The target is a BRO family protein.

Target sequence: MSDLKLFEEKAVRSVWNEQEDKWYFSIVDVVEVLTESHNPQVYWRVLKKRLLAEGNQTVTNCNGLKMMAPDGKMRMTDVANTEQLLRLIQSIPSPKAEPFKQWLAQIGAERIAEIENPELAQARISTSQN

Starting binder: SLEEAFEELKRILEEGDEDERDYALEHRMTLFKYYASKGDKEAEELLRRTRELYKKFREELEREQ

Predicted complex (target, then binder):
């Protein structure tokens, strides 16, 4: 169901939405890689509450998906596509924001190339650790 | 300003619930790290002070378990 995409050796849970042709990413995983928070769930919960109070449309439109947690259980996890993440990152001060934006762009480009040339998807799977 | 961000942190630490305090501490540490990486000396000192507050907060949480 979810795929693990690595940013600086840290996993970000992701899923490809076939109907929209978009990647969706676990917001709490993004918070963790950007902030190195000891409790990214709490960080996101408070940030989400603050953004909702400010009338933020990105947060209002975010949905959840069940994703596998590190303990092996499926849990509802807030997700965001690339456009939504770019907006949310503006509210997360971090020196890693620019490298992370470049990382998002690379993941998008890889998927577009794989759709146009299926052999690239096969090669990536063969060299991946999963 | 950075000083205003730190004063807000102090208010939250006295008035906020556990979740708000945890968020405020980590948010300020990341904010001050960002400006310290650009050479801001005030941010370096505020980062040091915030880390001390965070350590104390974390120790209090562990004792409550």
């Amino acid at each position: 169901m979810s795929d693990l995409k690595l940013f600086e050796e840290k996993a970000v849970r992701s899923v490809w939405n076939e109907q929209e042709d978009k990647w969706y990413f676990s917001i709490v995983d993004v918070v963790e890689v950007l902030t190195e928070s000891h409790n990214p769930q709490v960080y996101w919960r408070v940030l989400k509450k603050r953004l909702l109070a400010e009338g933020n449309q990105t947060v209002t439109n975010c949905n959840g998906l069940k994703m596998m947690a590190p303990d092996g259980k499926m849990r509802m996890t807030d997700v965001a596509n690339t456009e939504q993440l770019l907006r949310l990152i503006q509210s997360i001060p971090s020196p890693k924001a620019e490298p992370f934006k470049q990382w998002l762009a690379q993941i998008g480009a890889e998927r577009i190339a794989e759709i146009e040339n299926p052999e690239l998807a096969q090669a990536r799977i063969s060299t991946s650790q999963n | 300003s950075l000083e205003e961000a730190f004063e807000e942190l102090k208010r939250i630490l006295e008035e906020g619930d556990e979740d708000e305090r945890d968020y405020a501490l980590e948010h300020r540490m990341t904010l001050f790290k960002y400006y310290a990486s650009k050479g801001d000396k005030e941010a370096e000192e505020l980062l040091r002070r915030t880390r001390e507050l965070y350590k104390k907060f974390r120790e209090e949480l562990e004792r409550e378990q």

All structures and changes in binding described here are computed predictions rather than measurements.

The first step, R58S, shortens an arginine on the binder's third helix that only grazes target H38. If we introduce it, we see much looser predicted binding, and the starting design remains the running best. The variant cannot be placed on the target with confidence, a result that so slight a contact does not explain.

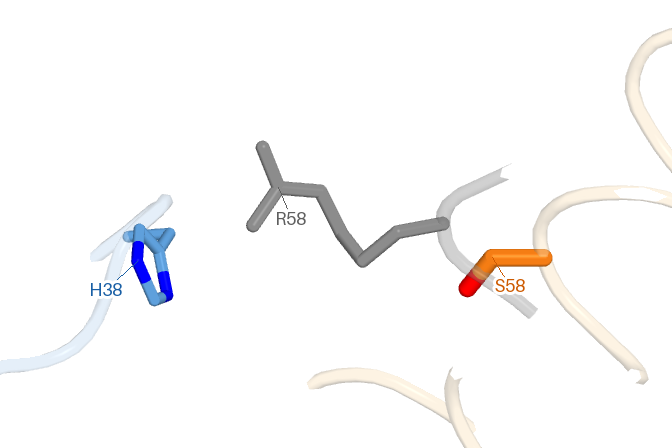
R58S overlaid on the earlier pose near target H38, with the old side chain gray, the new one orange and the target residue blue. Here and below, any dashes link polar atoms that lie close in one sampled model; only those that persist from model to model count as bonds in the text.

R58Y puts an aromatic ring in place of the same arginine beside target H38. Given this change, modelled binding drops sharply. Again no reliable pose emerges. Since neither a small nor a bulky side chain substitutes, the arginine's positive charge may matter.

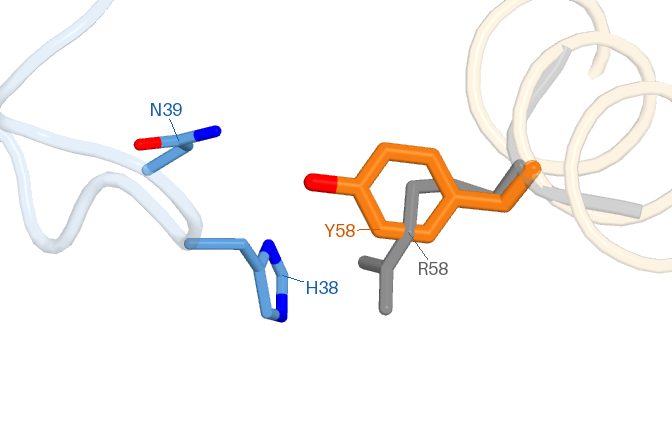
R58Y overlaid on the earlier pose, with target H38 and N39.

T30V/F32Y alters the binder's second helix, where T30 brushes target T35 and P93 and F32 makes no lasting contact. With both in place, predicted binding rises, and the pair is carried forward. V30 packs against target T35, P93 and S94, while Y32 stays out of contact. Trading a hydroxyl for a methyl plausibly suits the nonpolar proline ring, although neither change is tested alone.

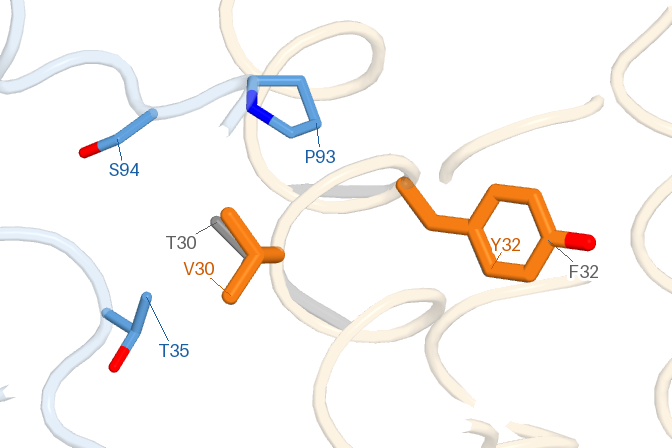
T30V/F32Y, with target T35, P93 and S94.

D19G/E26L replaces two acidic binder residues. D19 lies against target V42 and forms a salt bridge with R45; E26 rests on target S37 and Y43 and hydrogen-bonds to S37 and the H38 backbone. Relative to the running best, computed binding deteriorates greatly. The variant has no dependable pose. Neither new side chain can supply those polar interactions, and glycine may also loosen the helix.

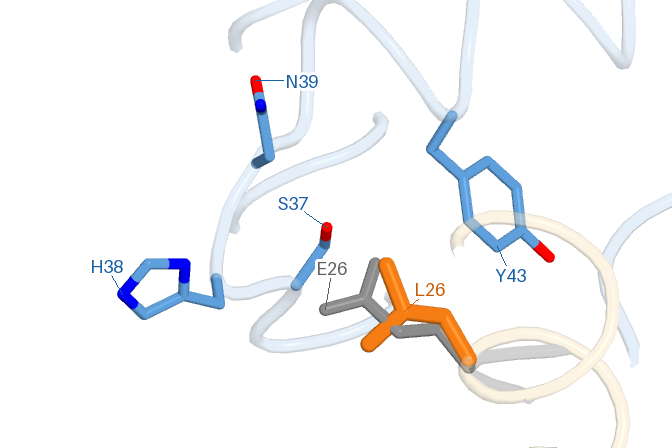
E26L overlaid on the earlier pose, with target S37, H38, N39 and Y43.

Y34V trims a binder tyrosine lying across target P93, S94 and P95. The change seems to help predicted binding and joins the running best. V34 contacts target S94 and P95, and binder D22 gains a hydrogen bond to target N39. A smaller side chain against this loop may let the second helix seat more comfortably.

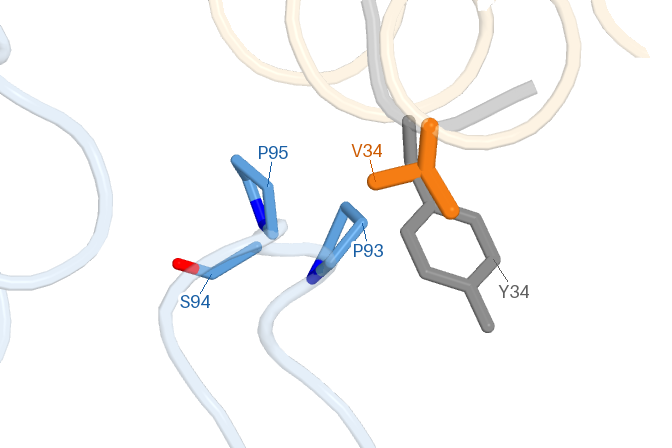
Y34V, with target P93, S94 and P95.

The next change, D19T, replaces the binder aspartate that meets target V42 and R45. The predicted outcome for binding is a large decline. T19 still touches target V42, but the salt bridge disappears, as does the bond from binder D22 to target N39. This suggests that position 19 needs a negative charge as well as packing.

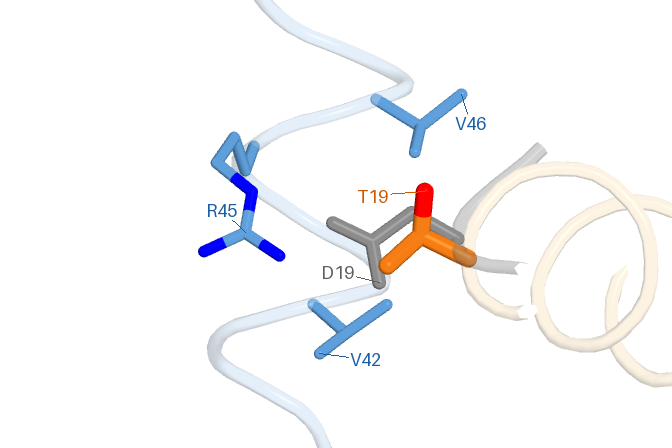
D19T, with target V42, R45 and V46.

E8Q neutralizes a glutamate on the binder's first helix that scarcely reaches target R50. On introducing it, we see tighter modelled binding, and Q8 is carried forward. The glutamine has no persistent target contact, while binder V34 gains packing on target P93. The local contacts do not explain the gain.

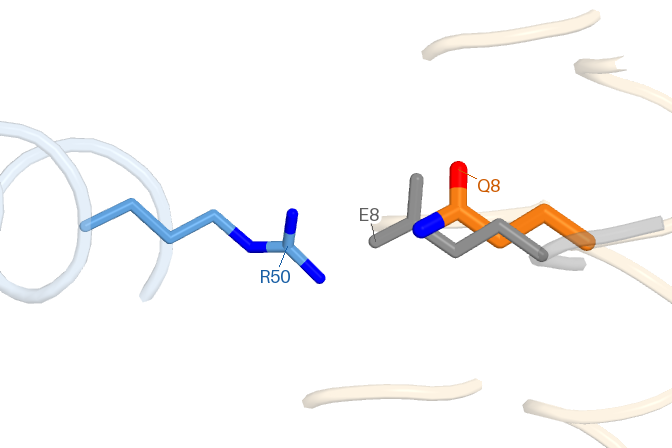
E8Q, with target R50.

In L31I/V34Y/K56E, the outgoing L31 rests on target P93, V34 spans target P93 to P95, and K56 has no stable target contact. Given these changes, predicted binding drops. Y34 covers the same loop, but I31 only skims target P93, and binder H27 loses its packing there. A poorer fit around that proline may be responsible; E56 remains off the interface.

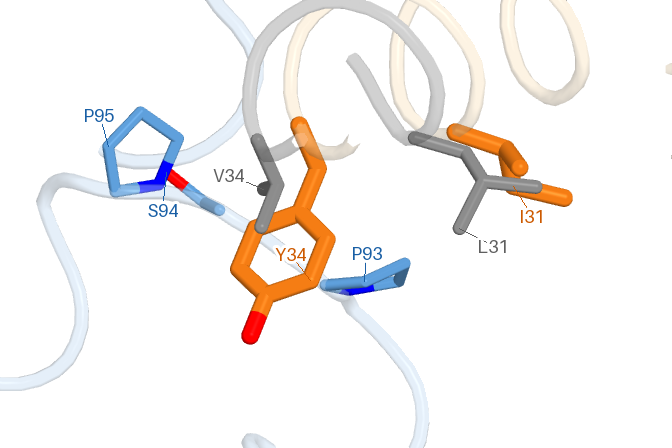
V34Y and L31I, with target P93, S94 and P95.

L31I/V34Y changes the same residues facing the target's P93 loop while retaining binder K56. With this pair in place, computed binding falls. Y34 again covers the loop and I31 hardly meets it, and binder E20 loses a salt bridge to target R50. A decline therefore does not require K56E.

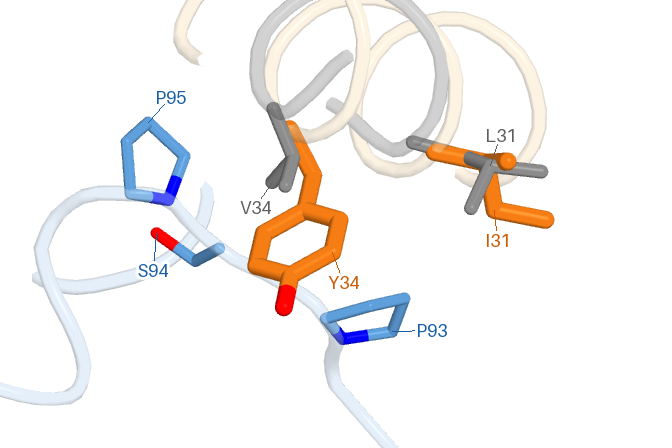
L31I/V34Y, with the target loop from P93 to P95.

V34Y alone restores tyrosine where the binder's valine contacts target P93, S94 and P95. Against the running best, predicted binding deteriorates markedly. Tyrosine touches the same residues, so the contacts leave the loss unexplained, though excess bulk would agree with the earlier gain from Y34V. The loss is greater than with L31I alongside, suggesting that these neighboring positions influence each other.

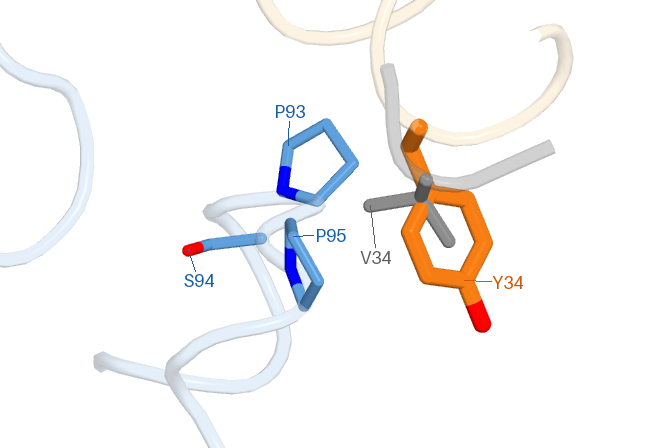
V34Y, with target P93, S94 and P95.

E26Q/H27S changes binder E26, which engages target S37, H38 and Y43, and binder H27, which hydrogen-bonds to target Y43 and lies against it and P93. The pair seems to hurt modelled binding. Q26 bonds to target S37 and the N39 backbone, but S27 scarcely reaches Y43. Binder Q8 and K33 gain contacts, while binder E20, V34 and Y54 each lose an interaction. Serine may be too short to replace the histidine ring, but its effect is not isolated.

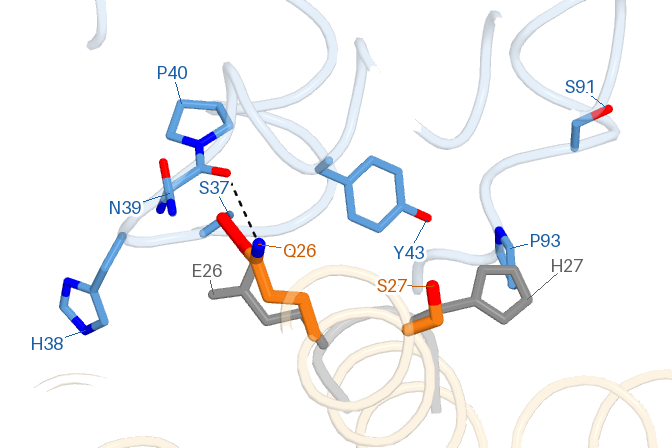
E26Q/H27S, with target residues including S37, H38, N39, Y43 and P93.

The step Y23F/E26Q/V30I alters binder Y23, which lies on target Y43, V46, L47 and R50, together with E26 at the target's S37 loop and V30 on target T35 and P93. The computed outcome for binding is a decline. F23 loses target R50, Q26 again bonds to target S37 and N39, and I30 adds target Y43. Binder V34 and Y54 part from target P95 and H38, respectively. Those losses accompany both E26Q variants, hinting that glutamine shifts the pose, though the missing hydroxyl at 23 or added bulk at 30 could contribute.

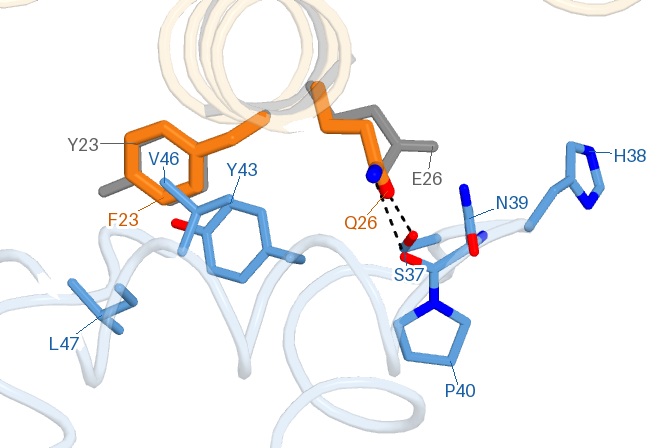
E26Q and Y23F, with target residues including S37, N39, Y43, V46 and L47.

L31I alone moves the branch point of the binder leucine resting on target P93. If we introduce it, we see looser predicted binding. I31 keeps the proline contact and binder V30 gains target S94, so the contacts offer no clear cause. Isoleucine, branched close to the backbone, may suit this helical site less well.

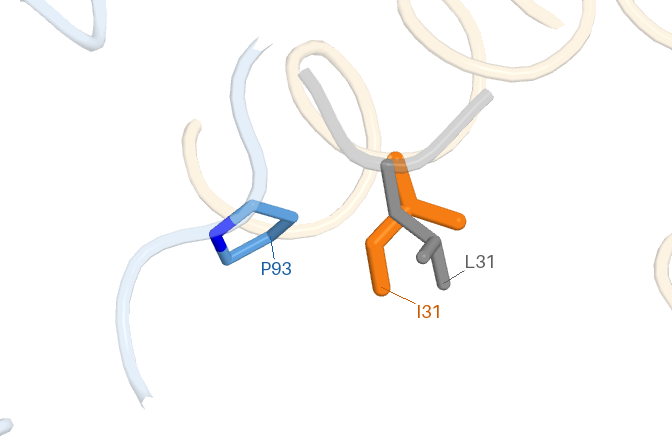
L31I, with target P93.

E64R reverses a charge near the binder's C-terminus, at a residue with no sustained target contact. Given this change, predicted binding stays about level, and the running best keeps E64. The arginine also finds no steady partner, which probably explains the indifference.

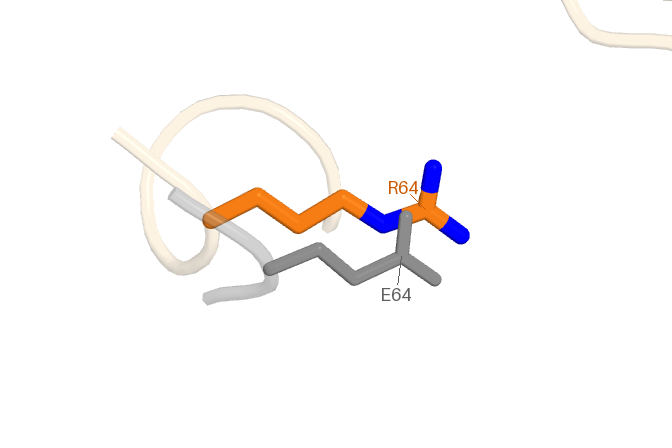
E64R, with no target residue near enough to be drawn.

V30L/K33F enlarges the binder valine on target T35 and P93 and replaces a lysine lightly touching target E36 and P95. With both in place, modelled binding falls steeply. No trustworthy pose is found. Leucine may crowd the site, or phenylalanine may suit the acidic target E36 poorly; the step cannot separate these possibilities.

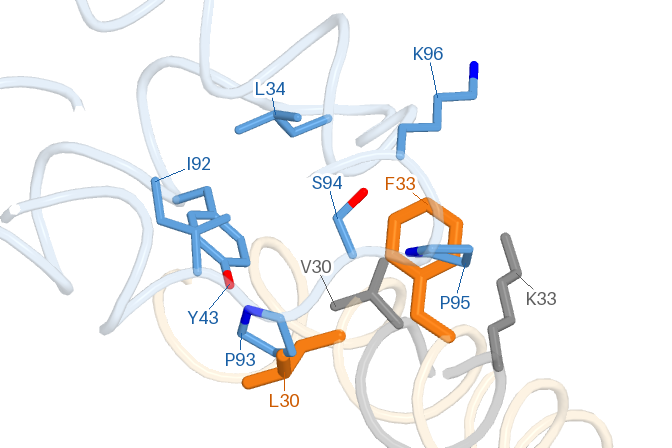
V30L/K33F overlaid on the earlier pose, with target L34, Y43 and I92 to K96.

Q8E/E26T/L53E changes binder Q8 and L53, neither in steady contact with the target, and E26, which meets target S37, H38 and Y43. Relative to the running best, predicted binding improves, and all three are kept. E8 now packs against target R50 and forms a salt bridge with it, while binder E20 gives up its own bridge there and meets target V46. T26 retains only packing on target Y43, and E53 stays out of contact. Binder K33 gains a hydrogen bond to the target T35 backbone and packing on P95, whereas binder H27 and Y54 lose packing on target Y43 and H38. The shorter residue at 26 may let the binder settle differently, making useful a glutamate at 8 that was earlier better replaced, but no single change can be credited.

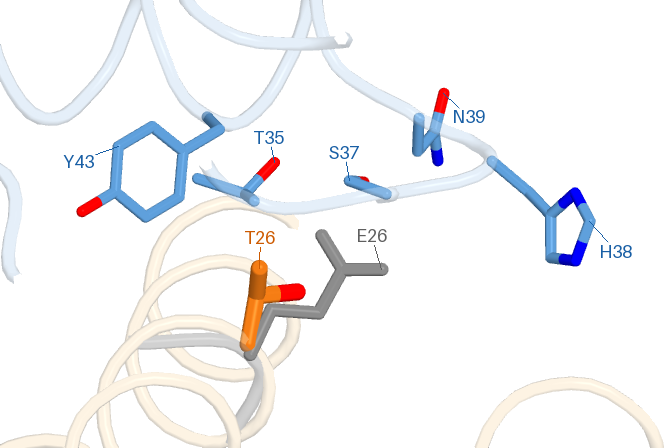
E26T, with target T35, S37, H38, N39 and Y43.

This design is the best overall and is predicted to bind far better than the start. It carries E26T/T30V/F32Y/Y34V/L53E, with position 8 restored to glutamate.

Final binder: SLEEAFEELKRILEEGDEDERDYALTHRMVLYKVYASKGDKEAEELLRRTREEYKKFREELEREQ

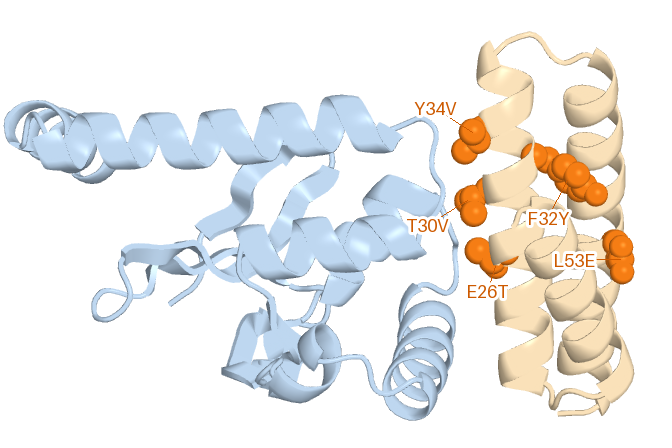
The final complex, with the target pale blue, the binder pale orange and side chains that differ from the start as orange spheres.

Against this target, the predictions favor an interface carried mainly by the binder's second helix. The target's P93 to P95 loop suits modest nonpolar side chains: valine at binder position 34, leucine at 31 and, less certainly, valine at 30. Binder Y23, T26 and H27 surround target Y43, supplying an aromatic ring, a short packing group and a hydrogen bond. Complementary charges flank this core, with binder D19 opposite target R45, an acidic residue opposite target R50, and binder K33 beside target E36, while binder D22 hydrogen-bonds to target N39.

The predictions disfavor tyrosine at binder position 34, isoleucine at 31, loss of the charge at 19, and replacement of R58 despite its marginal contact. Y23F, E26Q, E26L, H27S, V30I, V30L and K33F appear only in unfavorable combinations, so they call for caution, although their individual effects remain unknown.